# Substitutions in a nanobody against L-ectoine synthase

The target, bacterial L-ectoine synthase: MIVRYAEQEVNGPNYSTFETGTSLRLLTRVDGVGFSFHDTHLLANSTLNLWYKNHIEANYIIEGEGELENLETGEVFPVRPGFMYTLDKNDRHQMRTTTAMRIICVFTPALVGSEKHDQDGSYPLL

The starting nanobody: QVQLVESGGGLVQAGGSLRLSCAASGSISSFKFIGWYRQAPGKQRELVAAIPSGVYTAYADSVKGRFTLSRDNAKNTVYLQMNSLKPEDTAVYYCNVSSRRNYWGQGTQVTVSS

In silico complex, binder last:
């Protein structure tokens, strides 16, 4: 059993800050469970261009509203609490927040915890 | 509409301390994201410290252990305590609150001399 409180993890190596928000990695590769688990917060009125070439990511929206665009097909999905989406085919996508947003993110293979997005919006394999 | 006014910037020698304040014209207790950003000349604006949902405070790697974000909801004020300042901390510091909209202050200059 692994138990963590977010306020005890923010001073460790397992969080990342970026222009549009934060990502706290509550499970990482050293935990040995096959995936990482992230608590991500985004500012209102933000645009993120993302392309996970090395990972599958599942996302669950806890708070906030916006739009998700599949940049390969042009399809646009309304984003609201209870919305789930999974990038299972290395899908290029854009997240556009209308309000501040909180997202639970799951990655496989697991992140080490120190990764930052590269210029393409991917995480490198470490 | 919320207005944010930063204060407490100035010139300080390396190793020194400053405390930034951000006074809000309305209640900040309902905002989902409260933070401080900075922008050095010729660089992109970066997040320094944030309270993303009131559960914990997140810090940029470059300021961990040196900076402390706090807030006083009764005064609608957000603080950034900056200790062990380095020349690399020289920037304009902006207060931000976010929920349905982003609100930004006008900024306060922090200059750290070597």
């Amino acid at each position: 059993m692994i138990v963590r409180y977010a306020e005890q993890e923010v001073n460790g190596p397992n969080y990342s800050t970026f222009e549009t928000g934060t990502s706290l990695r509550l499970l990482t590769r050293v935990d040995g469970v096959g995936f990482s688990f992230h608590d991500t917060h985004l500012l209102a009125n933000s645009t993120l261009n993302l392309w996970y070439k090395n990972h599958i990511e599942a996302n669950y929206i806890i708070e906030g509203e916006g739009e998700l665009e599949n940049l390969e097909t042009g399809e646009v999905f309304p984003v609201r609490p209870g919305f789930m989406y999974t990038l299972d085919k290395n899908d290029r996508h854009q997240m556009r927040t209308t309000t501040a947003m909180r997202i639970i993110c799951v990655f496989t293979p697991a992140l080490v915890g120190s990764e930052k997005h590269d210029q393409d919006g991917s995480y490198p394999l470490l | 509409q919320v207005q944010l006014v930063e204060s407490g910037g100035g010139l300080v020698q390396a190793g020194g301390s400053l405390r930034l304040s951000c006074a809000a014209s309305g209640s900040i207790s309902s905002f989902k994201f409260i933070g401080w950003y900075r922008q050095a000349p010729g660089k992109q604006r970066e997040l320094v410290a944030a309270i993303p949902s009131g559960v914990y405070t997140a810090y940029a790697d470059s300021v961990k252990g040196r900076f402390t974000l706090s807030r006083d909801n009764a005064k609608n004020t957000v603080y950034l305590q900056m200790n062990s300042l380095k020349p690399e901390d020289t920037a304009v510091y902006y207060c931000n609150v976010s929920s349905r909209r982003n609100y930004w202050g006008q900024g306060t200059q922090v200059t750290v001399s070597s």

Our site on the target spans strands bearing Tyr15, Thr22, His41 and Arg102, loop residues such as Leu43, Ala44 and Ala100, and helical Ala6 and Glu7. Numbering runs sequentially along each chain, with no antibody scheme.

Every structure, and every verdict on binding, comes from computation rather than measurement. Each trial makes one substitution in the incumbent, the best design so far. We begin with a nanobody that cannot be placed reliably on the target.

## Trial 1: Tyr59 to His

Changing Tyr59 to His in CDR2 leaves predicted affinity about the same. The ring becomes smaller and more polar, but neither version has a reliable pose, so we keep tyrosine.

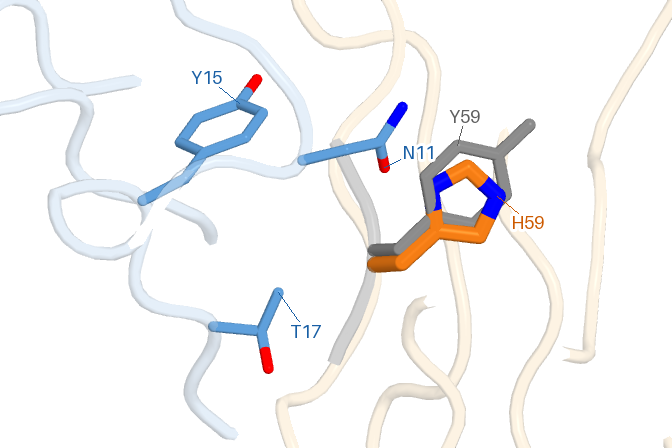
Tyr59 to His near target Asn11, Tyr15 and Thr17, with the old side chain gray, the new one orange and target residues blue. Throughout, dashed lines are the polar contacts of just the one model drawn; a bond that most other predictions lack is treated as absent in the text.

## Trial 2: Thr57 to Tyr

Thr57 to Tyr, also in CDR2, makes little difference to predicted binding. Adding an aromatic ring leaves the placement uncertain, and the incumbent stands.

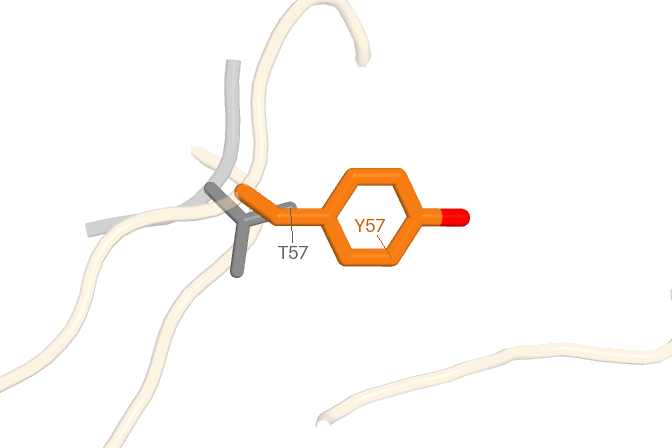
Thr57 to Tyr, with no target residue close enough to draw.

## Trial 3: Ser99 to Pro

In CDR3, Ser99 to Pro is predicted to impair binding. Proline restricts the backbone and removes its amide hydrogen. Either might matter, though we have no dependable contacts to check.

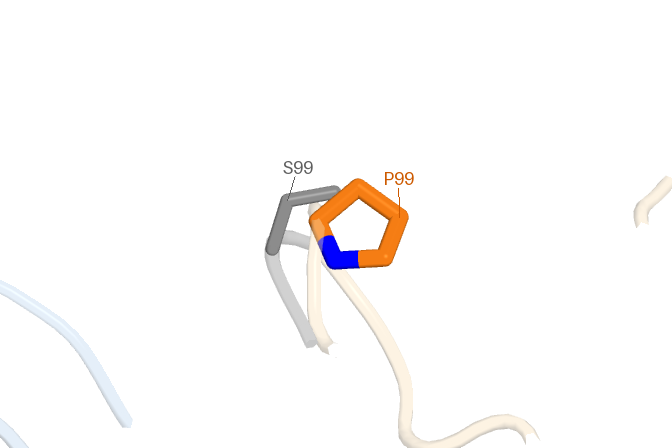
Ser99 to Pro, with the old binder laid onto the new pose and no target residue close enough to draw.

## Trial 4: Ser99 to Met

With Ser99 to Met, predicted affinity holds roughly steady. The pose remains unsettled, and a long, flexible hydrophobic side chain offers no evident advantage.

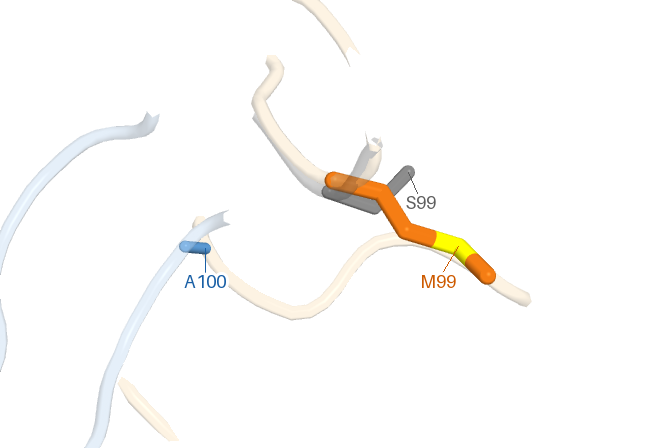
Ser99 to Met beside target Ala100.

## Trial 5: Ser99 to Asp

Ser99 to Asp is likewise predicted to preserve binding, still without a reliable pose. Tolerating both methionine and a negative charge, but not proline, suggests that the backbone matters most here. Serine stays.

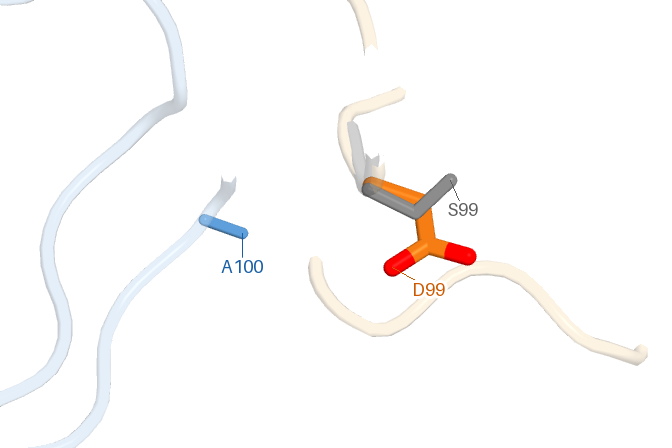
Ser99 to Asp beside target Ala100.

## Trial 6: Ser98 to Met

One residue earlier in CDR3, Ser98 to Met decreases predicted affinity. We lose a hydroxyl and add length, but the uncertain placement hides which matters.

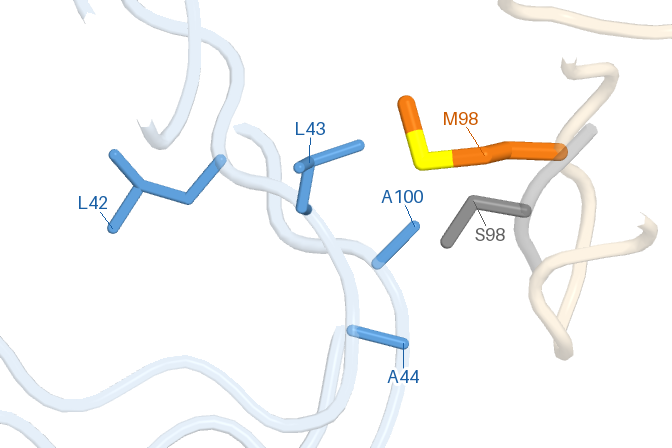
Ser98 to Met near target Leu42, Leu43, Ala44 and Ala100.

## Trial 7: Phe33 to Thr

Phe33 to Thr, in CDR1, is predicted to impair binding. Removing the ring plausibly costs hydrophobic packing, although neither model is dependable enough to show where.

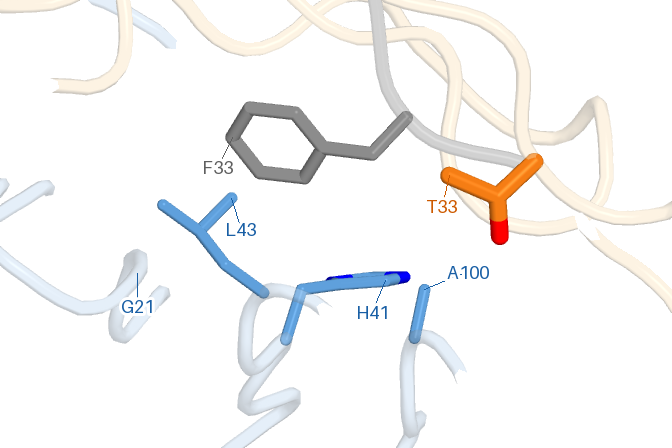
Phe33 to Thr near target Gly21, His41, Leu43 and Ala100.

## Trial 8: Ser98 to Phe

Predicted affinity decreases with Ser98 to Phe. Again there is no reliable pose, but like methionine, phenylalanine replaces a small polar group with hydrophobic bulk.

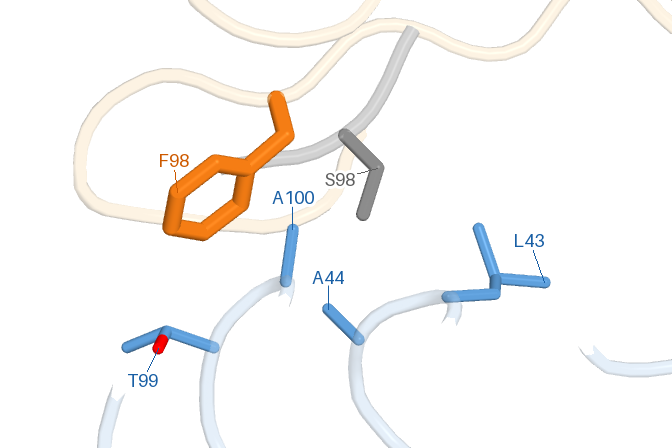
Ser98 to Phe near target Leu43, Ala44, Thr99 and Ala100.

## Trial 9: Ser98 to Thr

Ser98 to Thr is also predicted to impair binding, with the placement still unresolved. Threonine keeps the hydroxyl and adds only a methyl group. All three replacements are larger than serine, so space may be tight.

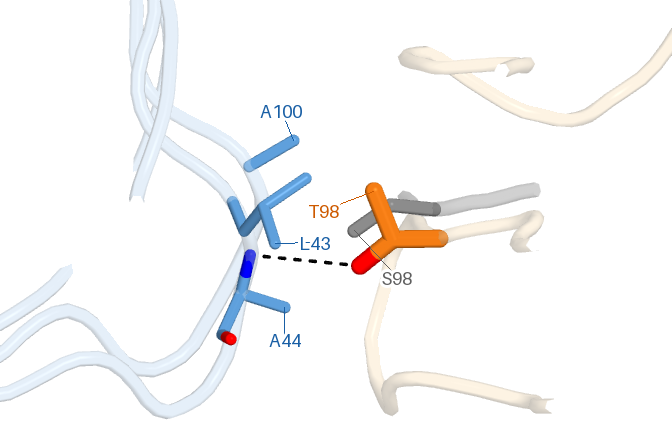
Ser98 to Thr near target Leu43, Ala44 and Ala100.

## Trial 10: Pro52 to Lys

Back in CDR2, Pro52 to Lys lowers predicted affinity. A flexible, charged side chain replaces a ring that may shape the loop, but no trustworthy contacts explain the loss. The starting design remains the incumbent.

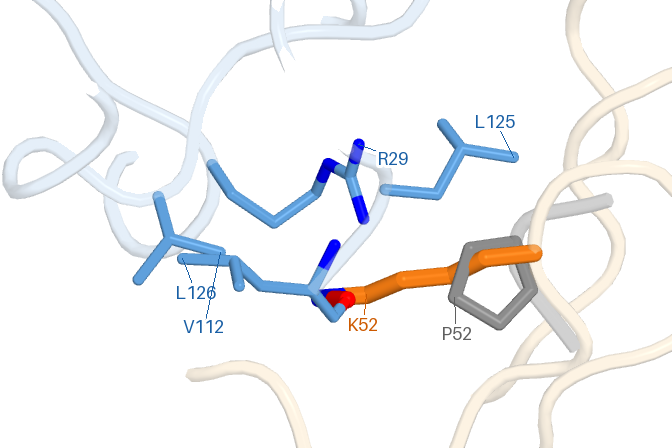
Pro52 to Lys near target Arg29, Val112, Leu125 and Leu126, with the old binder laid onto the new pose.

## Trial 11: Val55 to Leu

Val55 to Leu, in CDR2, is predicted to improve binding. We now have a credible pose, in which leucine brushes the target's Glu7 and Arg102. Its extra reach may help seat the loop, though such light contact is an incomplete explanation. This becomes the incumbent.

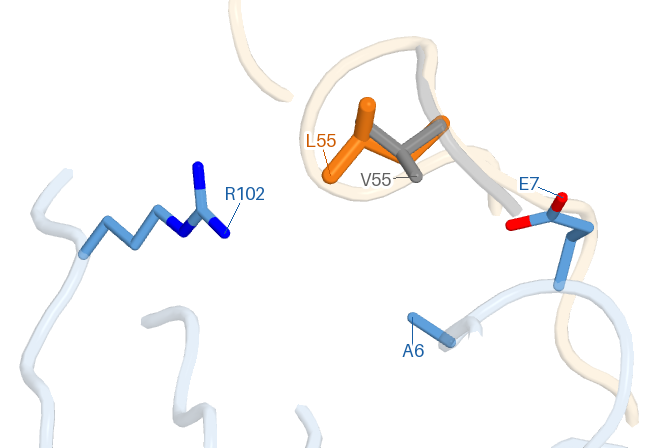
Val55 to Leu near target Ala6, Glu7 and Arg102.

## Trial 12: Arg100 to Glu

With Arg100 to Glu in CDR3, predicted affinity increases greatly. Both side chains merely graze the target's Ala44, Thr98 and Thr99, and the binder's Tyr56 loses its packing against target Glu7. These contacts do not account for the gain. Reversing the charge might alter the loop's conformation or its longer-range electrostatics. We carry Glu100 forward alongside Leu55.

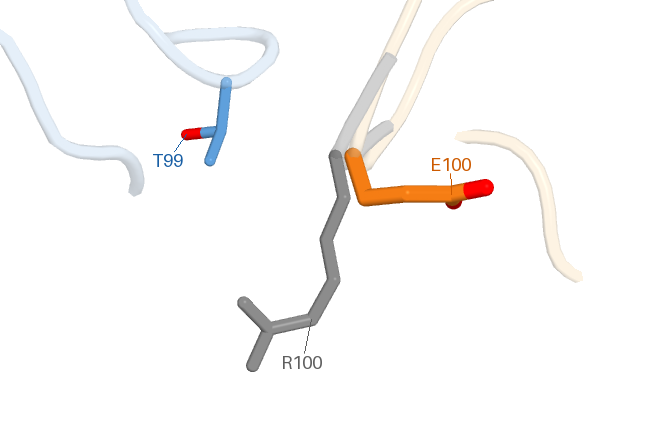
Arg100 to Glu beside target Thr99.

## Trial 13: Ser53 to Arg

Ser53 to Arg, in CDR2, leaves predicted binding essentially unchanged. Serine packs against and hydrogen-bonds to the target's His41. Arginine keeps both interactions, adding packing against target Arg102 and a salt bridge with target Glu63. Meanwhile, the binder's Pro52 loses its packing on target Thr22. The gains and the loss may cancel, and we retain serine.

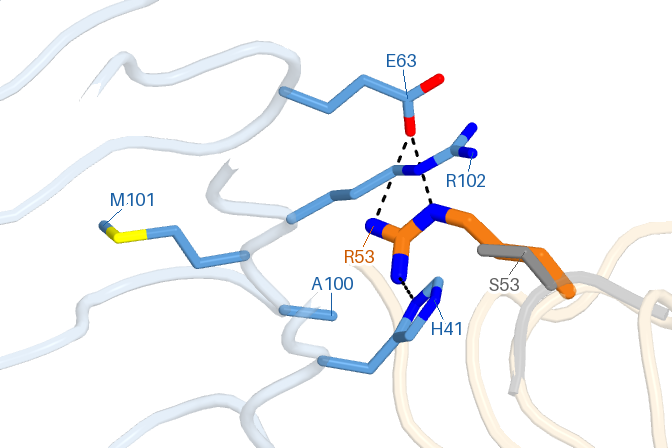
Ser53 to Arg among target His41, Glu63, Ala100, Met101 and Arg102.

## Trial 14: Leu55 to Thr

Leu55 to Thr is predicted to impair binding. In the incumbent, leucine lightly touches the target's Ala6, Glu7, Asp39, His41 and Arg102. The shorter, polar threonine makes no consistent contact, suggesting it lacks the reach. Binder Tyr56 regains its packing on target Glu7, without rescuing the design.

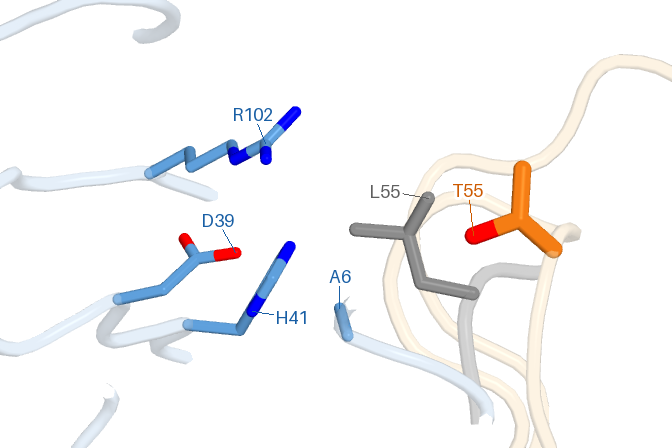
Leu55 to Thr near target Ala6, Asp39, His41 and Arg102.

## Trial 15: Leu55 to Ala

Predicted affinity also decreases with Leu55 to Ala. Only a faint contact with target Glu7 survives, although binder Ala58 gains packing on target Thr22. A methyl group probably leaves too much of leucine's space empty.

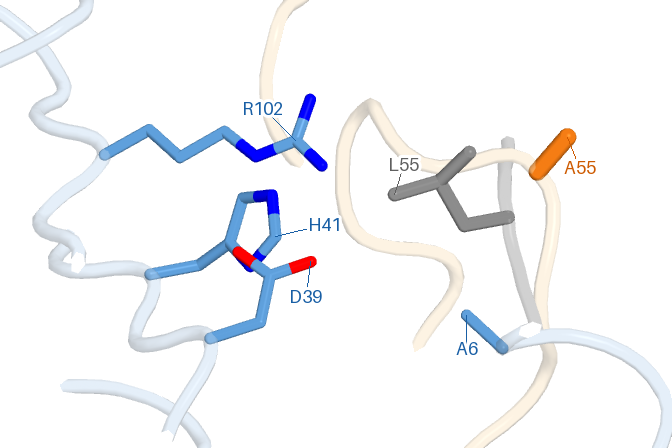
Leu55 to Ala near target Ala6, Asp39, His41 and Arg102.

## Trial 16: Leu55 to Ile

Leu55 to Ile is predicted to impair binding severely. Isoleucine still skims the target's Ala6, Glu7 and Arg102 but misses Asp39 and His41, while binder Tyr56 again packs on target Glu7. Those modest changes hardly explain so large a drop. Since the two residues are isomers, shape is the likely issue: isoleucine branches next to the backbone, as valine and threonine do. Leucine stays.

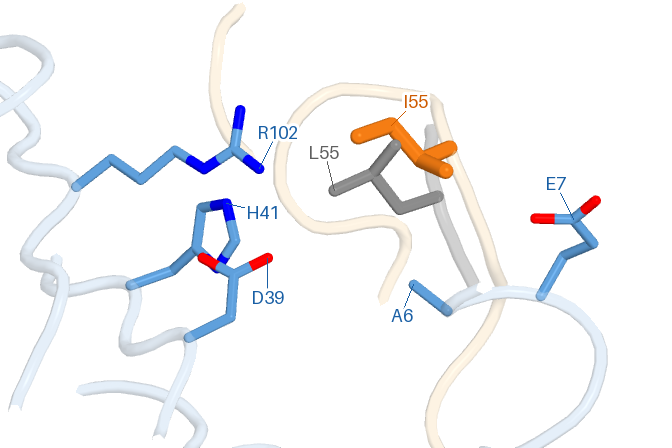
Leu55 to Ile near target Ala6, Glu7, Asp39, His41 and Arg102.

## Trial 17: Thr57 to Tyr

Thr57 to Tyr, now made alongside Leu55 and Glu100, is predicted to improve binding. Old and new side chains both only graze the target's Val10 and Tyr15, so the contacts offer no clear reason. The same substitution was neutral in the starting design, which suggests that its value depends on the rest of the binder. This is our new incumbent.

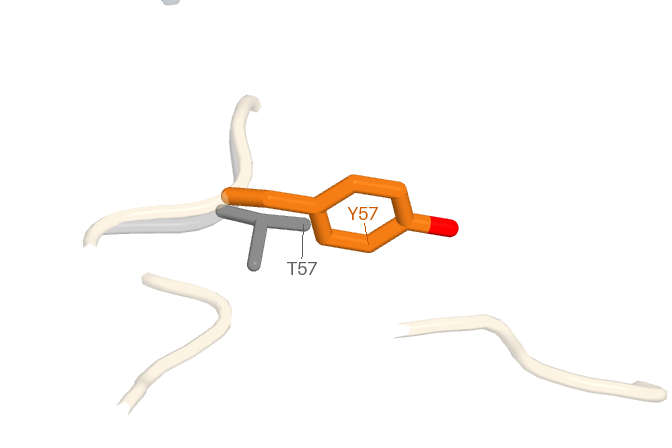
Thr57 to Tyr, with no target residue close enough to draw.

## Trial 18: Pro52 to His

Pro52 to His sharply decreases predicted affinity. Proline packs on the target's Thr22 and His41. Histidine keeps Thr22 but trades His41 for packing and a hydrogen bond with target Tyr15.

The changes spread. Binder Tyr56 gains packing on target Glu7, and binder Lys64 packs on target Asn11 and hydrogen-bonds to the backbone of Gly12. But binder Phe33 loses its packing on target Gly21, and binder Tyr37 and Ser53 lose their hydrogen bonds to the target's Glu19 backbone and His41, respectively. With lysine also unfavorable, compact proline seems to help hold the interface in register, and we keep it.

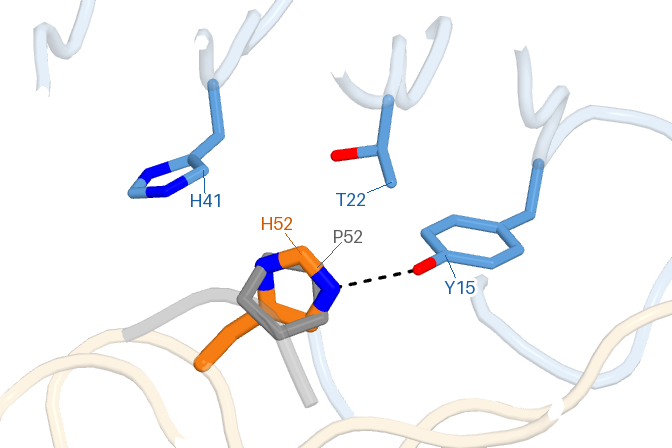
Pro52 to His among target Tyr15, Thr22 and His41.

## Trial 19: Asn102 to Arg

In CDR3, Asn102 to Arg is predicted to impair binding greatly. Asparagine packs on the target's Ala44 and hydrogen-bonds to its backbone. Arginine preserves this, adding packing on target Leu43 and hydrogen bonds to Ser46 and the Asn45 backbone. The richer contacts do not explain the loss. Perhaps confining a long, charged side chain costs more than they return. The incumbent stands.

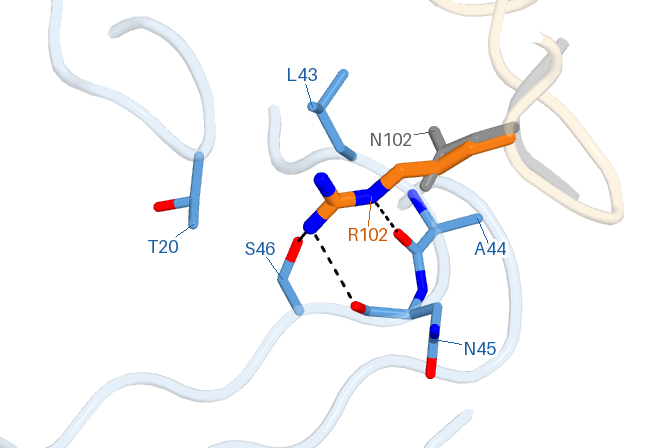
Asn102 to Arg near target Thr20, Leu43, Ala44, Asn45 and Ser46.

## The resulting design

The best design overall carries Val55 to Leu, Thr57 to Tyr and Arg100 to Glu: QVQLVESGGGLVQAGGSLRLSCAASGSISSFKFIGWYRQAPGKQRELVAAIPSGLYYAYADSVKGRFTLSRDNAKNTVYLQMNSLKPEDTAVYYCNVSSERNYWGQGTQVTVSS

Its predicted binding is far better than that of the start, and its interface is modelled with confidence.

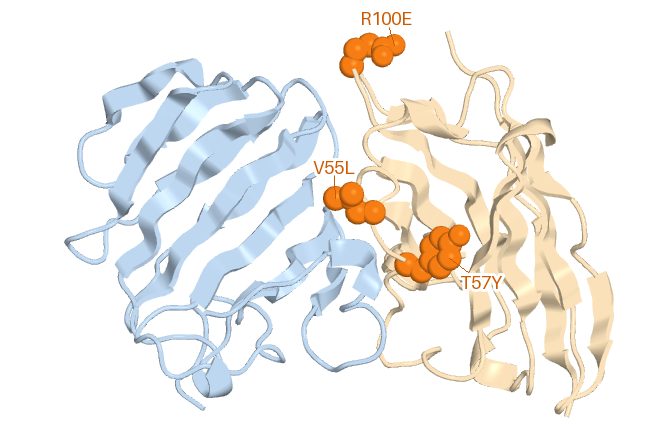
The whole final complex, with the target pale blue, the binder pale orange and side chains that differ from the start as orange spheres.

## What this target wants

The predictions favor a binder that covers the strands with rings. Binder Phe33 packs on the target's Gly21, Thr22, His41 and Leu43, while Pro52 rests on Thr22 and His41. Binder Tyr56, never varied, packs on target Tyr15 and Leu24 and hydrogen-bonds to Thr22. Target Tyr15 also meets binder Ala58, Lys64 and the Tyr59 backbone. Binder position 53 hydrogen-bonds to target His41, and serine suffices.

At the target's loops, the predictions favor small polar residues. Binder Ser98 and Asn102 both hydrogen-bond to the backbone of target Ala44. Binder Ser99 bonds backbone to backbone with target Ala100, which may explain why proline fares poorly there.

Around the edges, the models prefer leucine at binder position 55, packed against target Ala6, along with glutamate at 100 and, in that setting, tyrosine at 57. They argue against short or beta-branched residues at 55, lysine or histidine at 52, threonine at 33, added bulk at 98 and arginine at 100 or 102. Extra contacts alone are a poor guide to predicted affinity at this site.